Engineer: The target is a response regulator from Nitrospirota, possibly a single domain of it, with this sequence: MKKILIADDEVPIRLLIHSTLESEEYHIIESENGPDTVAKCLEERPDLLILDLMMPGISGEEVCKKVRSDLRTKAIPIIILTGRGKLSENEAKSFDANVYLTKPFSPLELLDCVSKILTRKK

The starting minibinder is: DAKAILKFFLAKIKYLMKQGDFDVDGLYDEIKKFRESVDDDDVRRLARVILKLLDEIRELKKRGDEEDKKEIKSLFENIAFVLEEAIEVAEQ

In silico complex, binder last:
Amino acid sequence: MKKILIADDEVPIRLLIHSTLESEEYHIIESENGPDTVAKCLEERPDLLILDLMMPGISGEEVCKKVRSDLRTKAIPIIILTGRGKLSENEAKSFDANVYLTKPFSPLELLDCVSKILTRKK
Amino acid sequence: DAKAILKFFLAKIKYLMKQGDFDVDGLYDEIKKFRESVDDDDVRRLARVILKLLDEIRELKKRGDEEDKKEIKSLFENIAFVLEEAIEVAEQ
Repeated sequence: MKKILIADDEVPIRLLIHSTLESEEYHIIESENGPDTVAKCLEERPDLLILDLMMPGISGEEVCKKVRSDLRTKAIPIIILTGRGKLSENEAKSFDANVYLTKPFSPLELLDCVSKILTRKK
Repeated sequence: DAKAILKFFLAKIKYLMKQGDFDVDGLYDEIKKFRESVDDDDVRRLARVILKLLDEIRELKKRGDEEDKKEIKSLFENIAFVLEEAIEVAEQ
């Protein structure tokens, strides 16, 4: 069973993601702020982090940097959700994320991305 | 046909979004019946997502907090977006 951490401070978005990914194959854990997300990455060691860039406390950008800087968590695949249009090339490089999706996102596209990442064995 | 039914649900959601005093129970039951009649796995999954979001709208409405109005609006917007995807899938 794969463990997925959903980090977004908006209840409607977390519910949308959770409902989309509901499966016997996935164990879903949630976080609503940056510091909690970093703590749960270290404690729970999820197989995938779905990360919103706009959270209270430390930003999603800072969360991503912290996750990538720690040997215990740097290999965790990350899907970034952003309310901005396309990320610039420099922004994309700075996050070292596996996938970027814009809000509003397609639930079926998200499900496909998650499945592909988790079945490829990271 | 499934496409026509989904378009009806979308119109209903957009109507409810404009109402200050709304009731989603009837639409919930209709979508549940629709999901039980549909063979397409993607459409069934999208309908399930919509039902979960409608459940949350009902729970927030029961609580009656003014702070929840923005959350309820966001839930309606998510439902409309998911319905639009379901319509596209049903066209295939």

Analyst: All structures and binding outcomes here are computed predictions rather than measurements.

Engineer: The first trial makes the binder replacement E85K. Is there any binding penalty?

Analyst: Yes, a large predicted penalty. In the parent, E85 on helix 4 hydrogen bonds to the target's S106 and rests against S106 and L108. With lysine, no reliable complex emerges. The site lies at the start of a target helix, where exposed backbone NH groups generally welcome a negative charge, so a positive one may be a poor match.

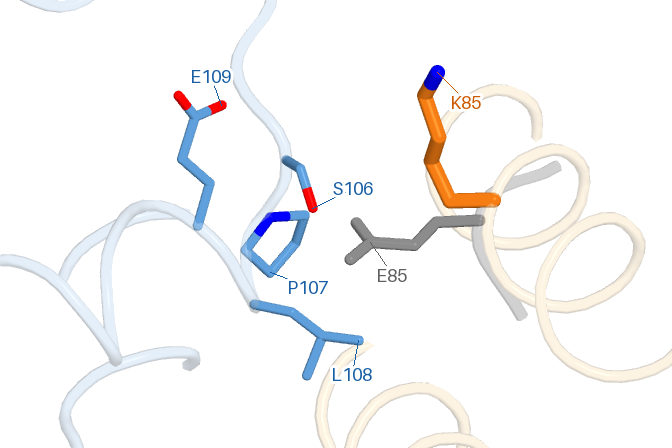
E85K beside target S106, P107, L108 and E109, with the old side chain gray, the new one orange and the target's residues blue. Throughout, dashed lines are the polar contacts of just the one model drawn; the text follows the consensus of the predictions, so the two can differ.

Engineer: What verdict would you give E85Y for binding the target?

Analyst: Unfavourable; predicted binding falls steeply, and the binder's placement is again uncertain. Tyrosine can hydrogen bond, but its bulky, uncharged ring seems unable to stand in for the carboxylate at S106.

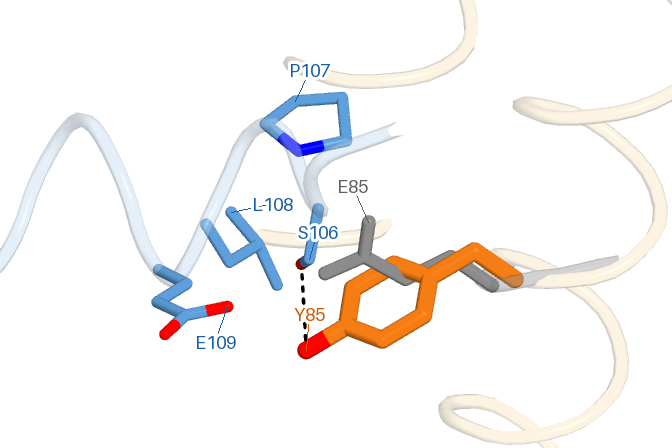
E85Y with target residues S106 to E109.

Engineer: Should E85R be avoided?

Analyst: Yes, modelled binding drops sharply, with no dependable docking. Arginine donates hydrogen bonds where glutamate accepts them, which probably spoils the pairing with S106. The parent keeps E85.

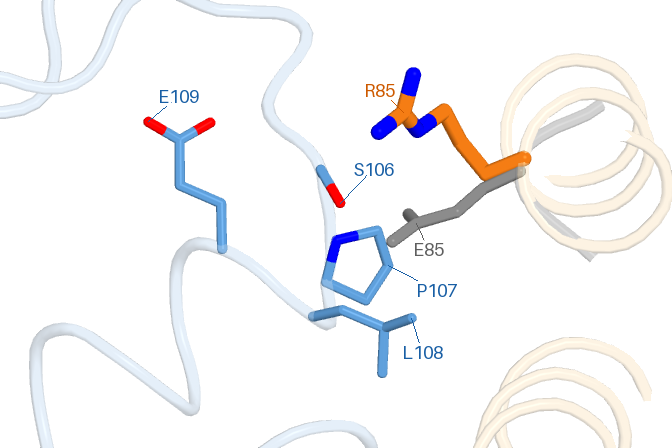
E85R near target S106, P107, L108 and E109.

Engineer: What is the expected binding outcome of L75Q?

Analyst: Probably diminished binding. Binder L75, on helix 4, packs against the target's P12, whereas glutamine touches L15 instead. Binder R45 and R48 lose their hydrogen bonds to the backbone of target T20 and S19, and binder L53 leaves target L16. New contacts, including a salt bridge from R45 to target D112, apparently fail to compensate. A polar amide may sit badly on this nonpolar patch.

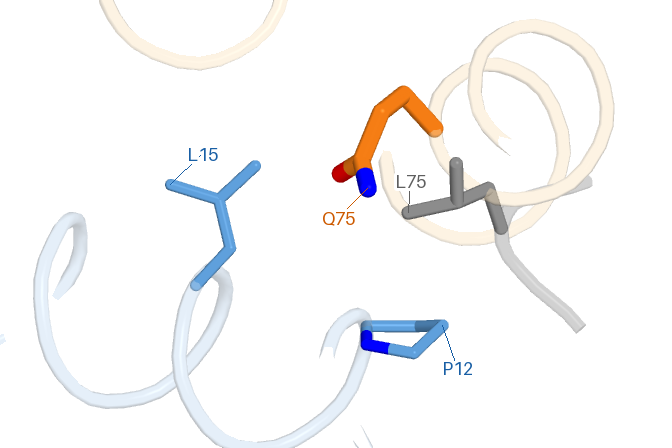
L75Q with target P12 and L15.

Engineer: Any binding penalty from F81G?

Analyst: None predicted, and no bonus either. The binder's F81 lies against P104 and F105 in a target loop, while glycine makes no lasting contact. The ring's packing looks substantial but seems dispensable in this design. With nothing gained, the parent keeps F81.

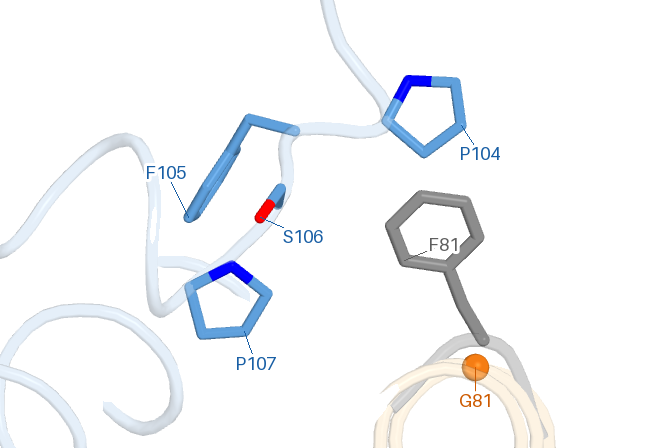
F81G beside target P104, F105, S106 and P107.

Engineer: How would you judge R45K for binding?

Analyst: Unfavourable; computed binding goes down. R45, on the binder's helix 3, hydrogen bonds to the backbone of target T20 and packs against L111. Lysine gives up both and leans on target L108. Since the charge is the same, arginine's reach and broad hydrogen-bonding head are the likely advantage.

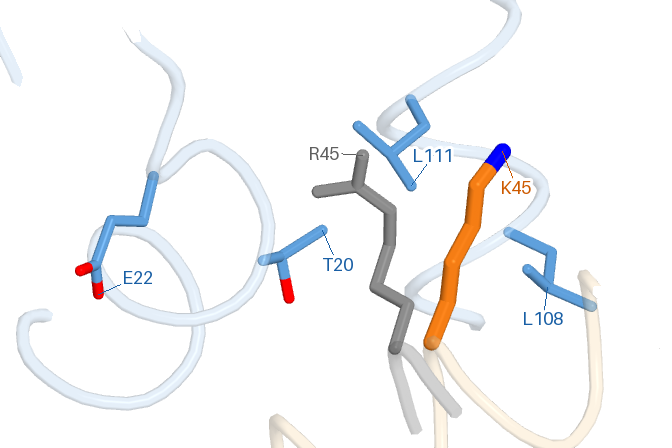
R45K among target T20, E22, L108 and L111.

Engineer: Is F8A a replacement to avoid?

Analyst: No, it boosts predicted binding. Position 8 is on the binder's helix 1, and neither phenylalanine nor alanine has a persistent contact with the target, so the contacts don't explain the gain. An effect on the binder's own helices is possible. The F8A design becomes the parent.

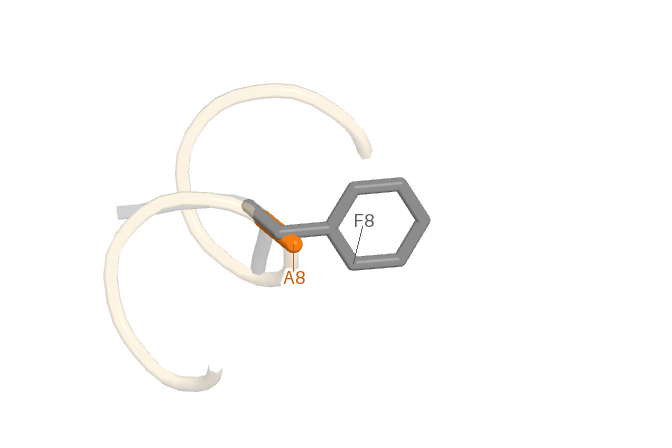
F8A, with no target residue close enough to be drawn.

Engineer: What do you expect from K52R?

Analyst: Probably improved binding. On binder helix 3, both lysine and arginine pack against target S19 and form a salt bridge with E22. The new contact is nearby, where binder R45 adds a hydrogen bond to the E22 backbone. Arginine may hold this loop in a better position for its neighbours. K52R joins F8A in the parent.

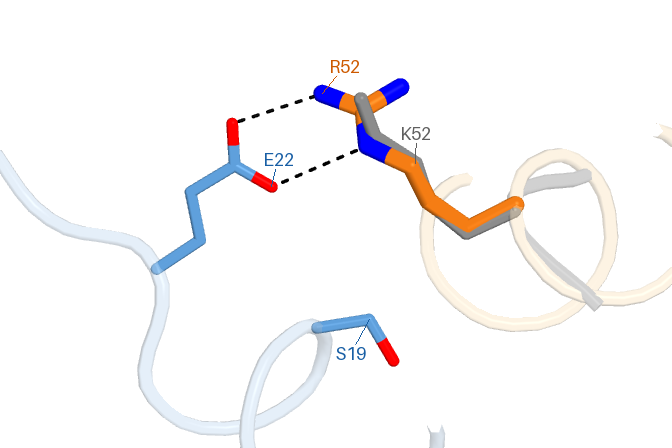
K52R with target S19 and E22.

Engineer: Does L46R carry a binding penalty?

Analyst: Yes, a severe one in the prediction. Binder L46, on helix 3, nestles against the target's P107 and L108, and with arginine there is no trustworthy bound arrangement. Forcing a long, charged side chain against these nonpolar residues is the likely cost.

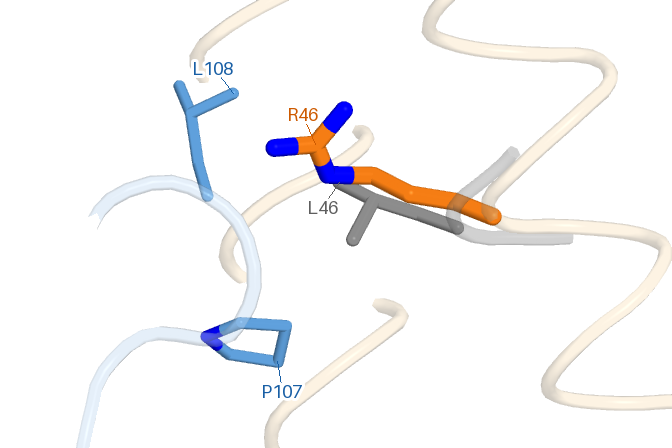
L46R against target P107 and L108.

Engineer: What is your verdict on R52H?

Analyst: Unfavourable; predicted binding declines. Histidine still packs on target S19 and even hydrogen bonds to it, but the salt bridge with E22 disappears, as does binder R45's bond to the E22 backbone. Binder E85 gains some packing on target S106. Being shorter and mostly neutral, histidine presumably cannot serve the acidic E22 as arginine does.

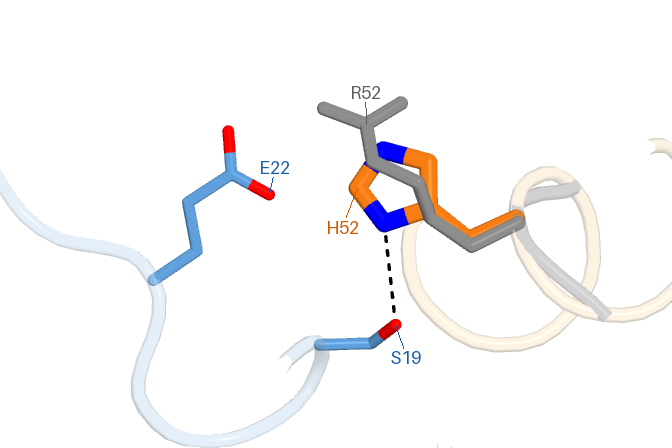
R52H beside target S19 and E22.

Engineer: The next trial brings E85R into the current parent. Should it be avoided here?

Analyst: Yes, computed binding plunges. In this parent, E85 hydrogen bonds to both target S106 and the backbone of L108, and packs against L108. Arginine only grazes S106. That backbone bond supports the idea that the carboxylate caps the start of the target's helix, a job arginine is unsuited to.

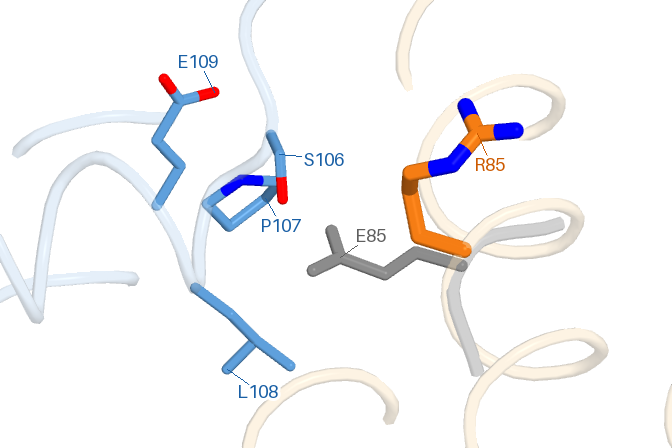
E85R in the updated parent, with target S106 to E109.

Engineer: What outcome is expected for E85A?

Analyst: Probably much weaker binding. Alanine hardly reaches target S106 and makes neither of glutamate's hydrogen bonds. Binder R45 and R48 also lose their bonds to the target's E22 backbone. Alanine adds neither bulk nor positive charge, which suggests that losing the glutamate is damaging in itself.

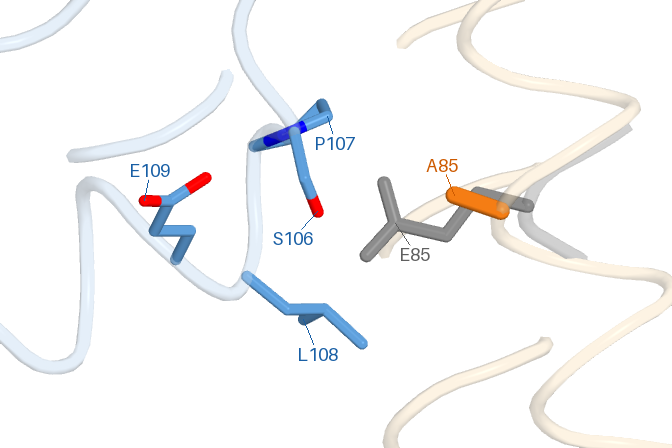
E85A near target S106, P107, L108 and E109.

Engineer: Any penalty from E85K in this parent?

Analyst: Yes, a heavy predicted penalty. Lysine merely brushes target S106, the L108 contacts vanish, and binder R45 lets go of the E22 backbone. The target's acidic E109 is close by, but offers no apparent rescue for a positive charge.

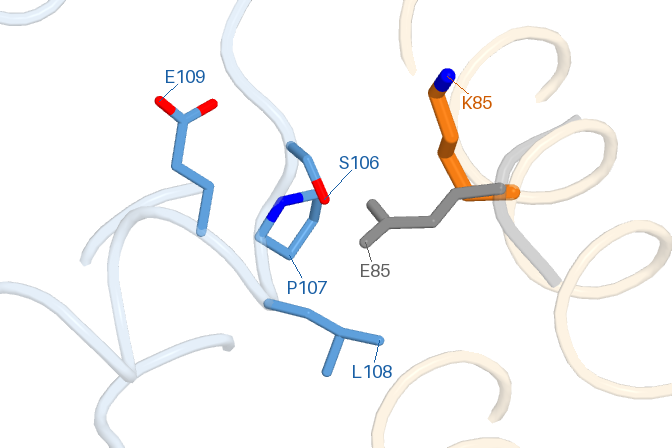
E85K in the updated parent, with target S106 to E109.

Engineer: What verdict does E85F get?

Analyst: Strongly unfavourable for modelled binding. Phenylalanine does pack against target S106, but the hydrogen bonds and L108 packing are gone, along with binder R45's bond to the E22 backbone. Covering this site seems to be no substitute for satisfying its polar groups.

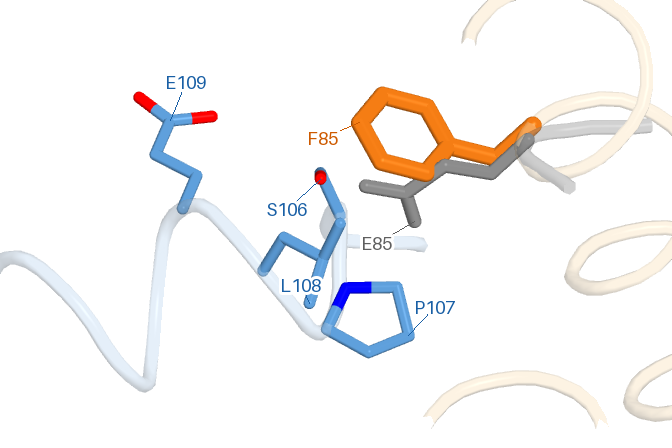
E85F beside target S106, P107, L108 and E109.

Engineer: Should E85V be avoided?

Analyst: Yes, predicted binding drops a long way, and the complex is too uncertain to read contacts from. Valine is short and nonpolar, with nothing to accept hydrogen bonds from target S106 or the L108 backbone. The parent retains glutamate.

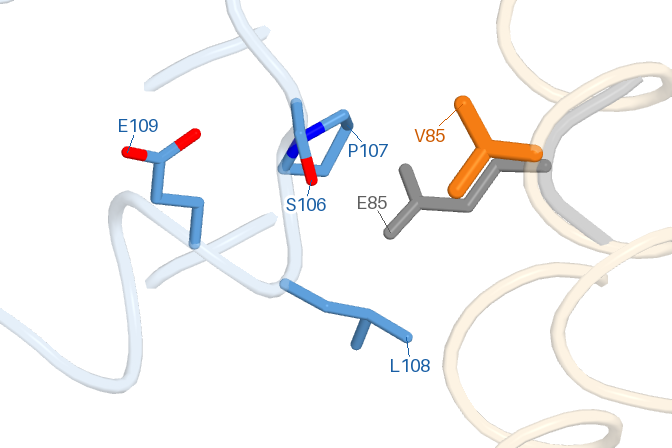
E85V laid onto the earlier design's pose, with target S106 to E109.

Engineer: What is the expected binding outcome of E56D?

Analyst: Probably greatly diminished binding. On binder helix 3, aspartate touches target L15 just as glutamate does. Elsewhere, binder R45 loses its bonds to the T20 and E22 backbone and its packing on L111, while binder L75 and E85 gain packing on target L15 and S106. The shorter side chain may shift how the binder sits, though its own contact doesn't explain so large a loss.

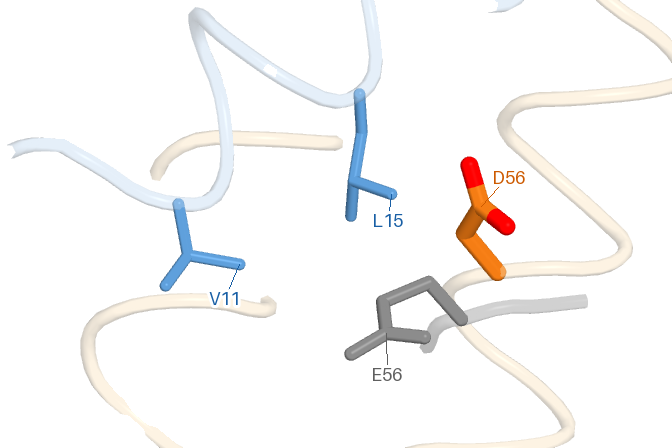
E56D with target V11 and L15.

Engineer: Is there a binding cost to R48K?

Analyst: Yes, a cost is predicted. R48, on binder helix 3, hydrogen bonds to the backbone of target S19 and E22 and forms a salt bridge with E22. Lysine scarcely meets either residue. Binder R45 also loses its E22 bond, although E85 picks up packing on target S106. As at position 45, arginine's ability to engage several oxygens at once seems to matter beyond its charge.

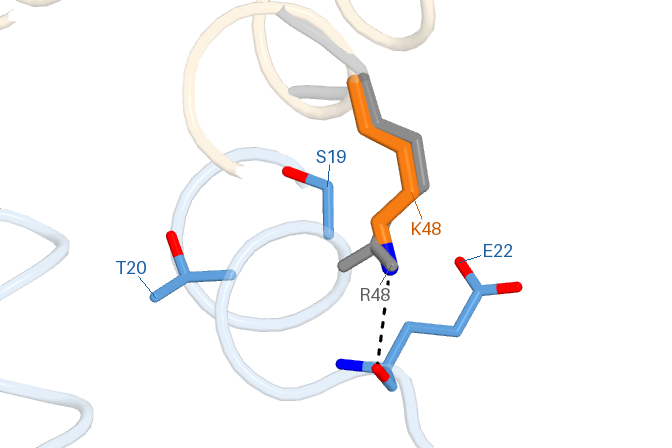
R48K near target S19, T20 and E22.

Engineer: What verdict would you give E71D?

Analyst: Favourable; predicted binding goes up. On binder helix 4, glutamate packs against target V11 and P12, while aspartate touches only P12. Binder N78 gains packing on target L16, and E85 on S106, though R48 loses its bond to the E22 backbone. The shorter side chain may let helix 4 settle more snugly, but the mixed changes leave the cause uncertain. E71D is carried into the parent.

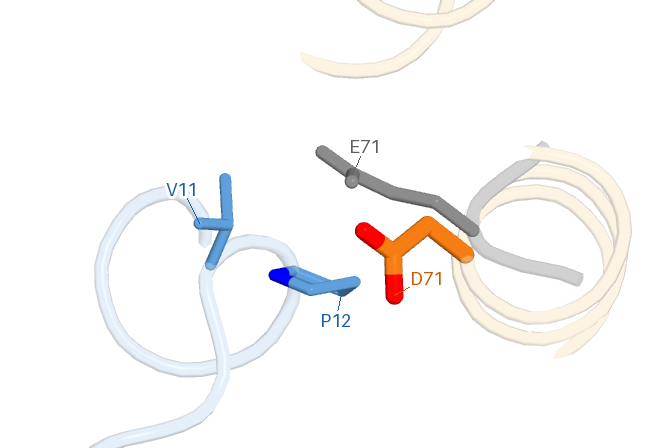
E71D with target V11 and P12.

Engineer: Should S74H be avoided?

Analyst: Not necessarily; it is predicted to be neutral. Serine on binder helix 4 touches target P12, and histidine extends that packing to I13. Binder N78 trades its packing on target L16 for a hydrogen bond to the P12 backbone. The gains and losses may simply cancel, and the parent keeps S74.

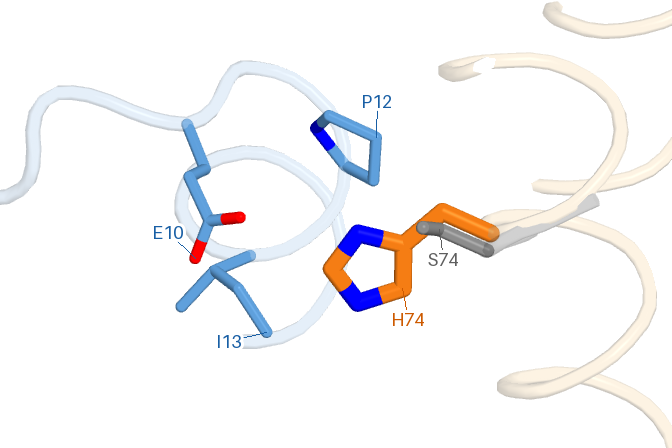
S74H beside target E10, P12 and I13.

Engineer: Which design comes out best overall?

Analyst: The one combining F8A, K52R and E71D. It is predicted to bind far better than the starting design, with a confidently modelled interface. Its sequence is: DAKAILKAFLAKIKYLMKQGDFDVDGLYDEIKKFRESVDDDDVRRLARVILRLLDEIRELKKRGDEEDKKDIKSLFENIAFVLEEAIEVAEQ

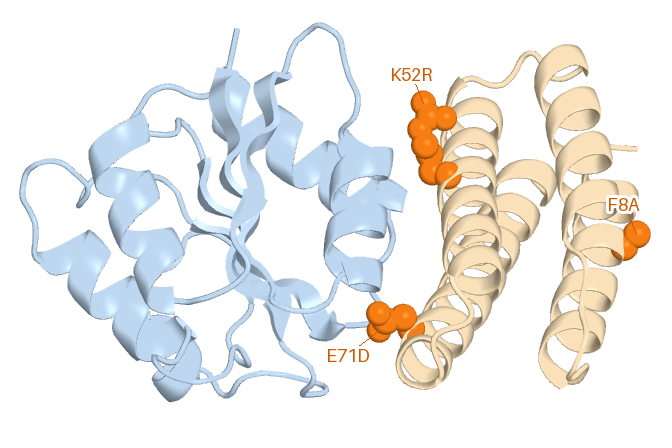
The final complex, with the target pale blue, the binder pale orange and the side chains that differ from the start as orange spheres.

Engineer: So what does this target want from a binder?

Analyst: The predictions favour a binder whose helices 3 and 4 combine specific polar contacts with nonpolar packing. They strongly favour glutamate at binder position 85, facing target S106 and L108. Every positive, aromatic or small nonpolar substitute tried there fares far worse.

Around target S19, T20 and E22, they favour arginines at binder positions 45, 48 and 52, supplying backbone hydrogen bonds and salt bridges. Lysine is the poorer choice at all three, as is histidine at 52.

They also favour leucine at binder 46, against target P107 and L108, and at 75, against P12, so the charged or polar replacements tried there are best avoided. Binder D42, V49, L53 and N78 add packing, but their importance is untested.

Among the acidic residues, preferred length depends on position: glutamate at binder 56 beside target L15, but aspartate at 71 beside P12. Binder positions 74 and 81 tolerate the replacements tried, and away from the interface the predictions prefer alanine to phenylalanine at position 8.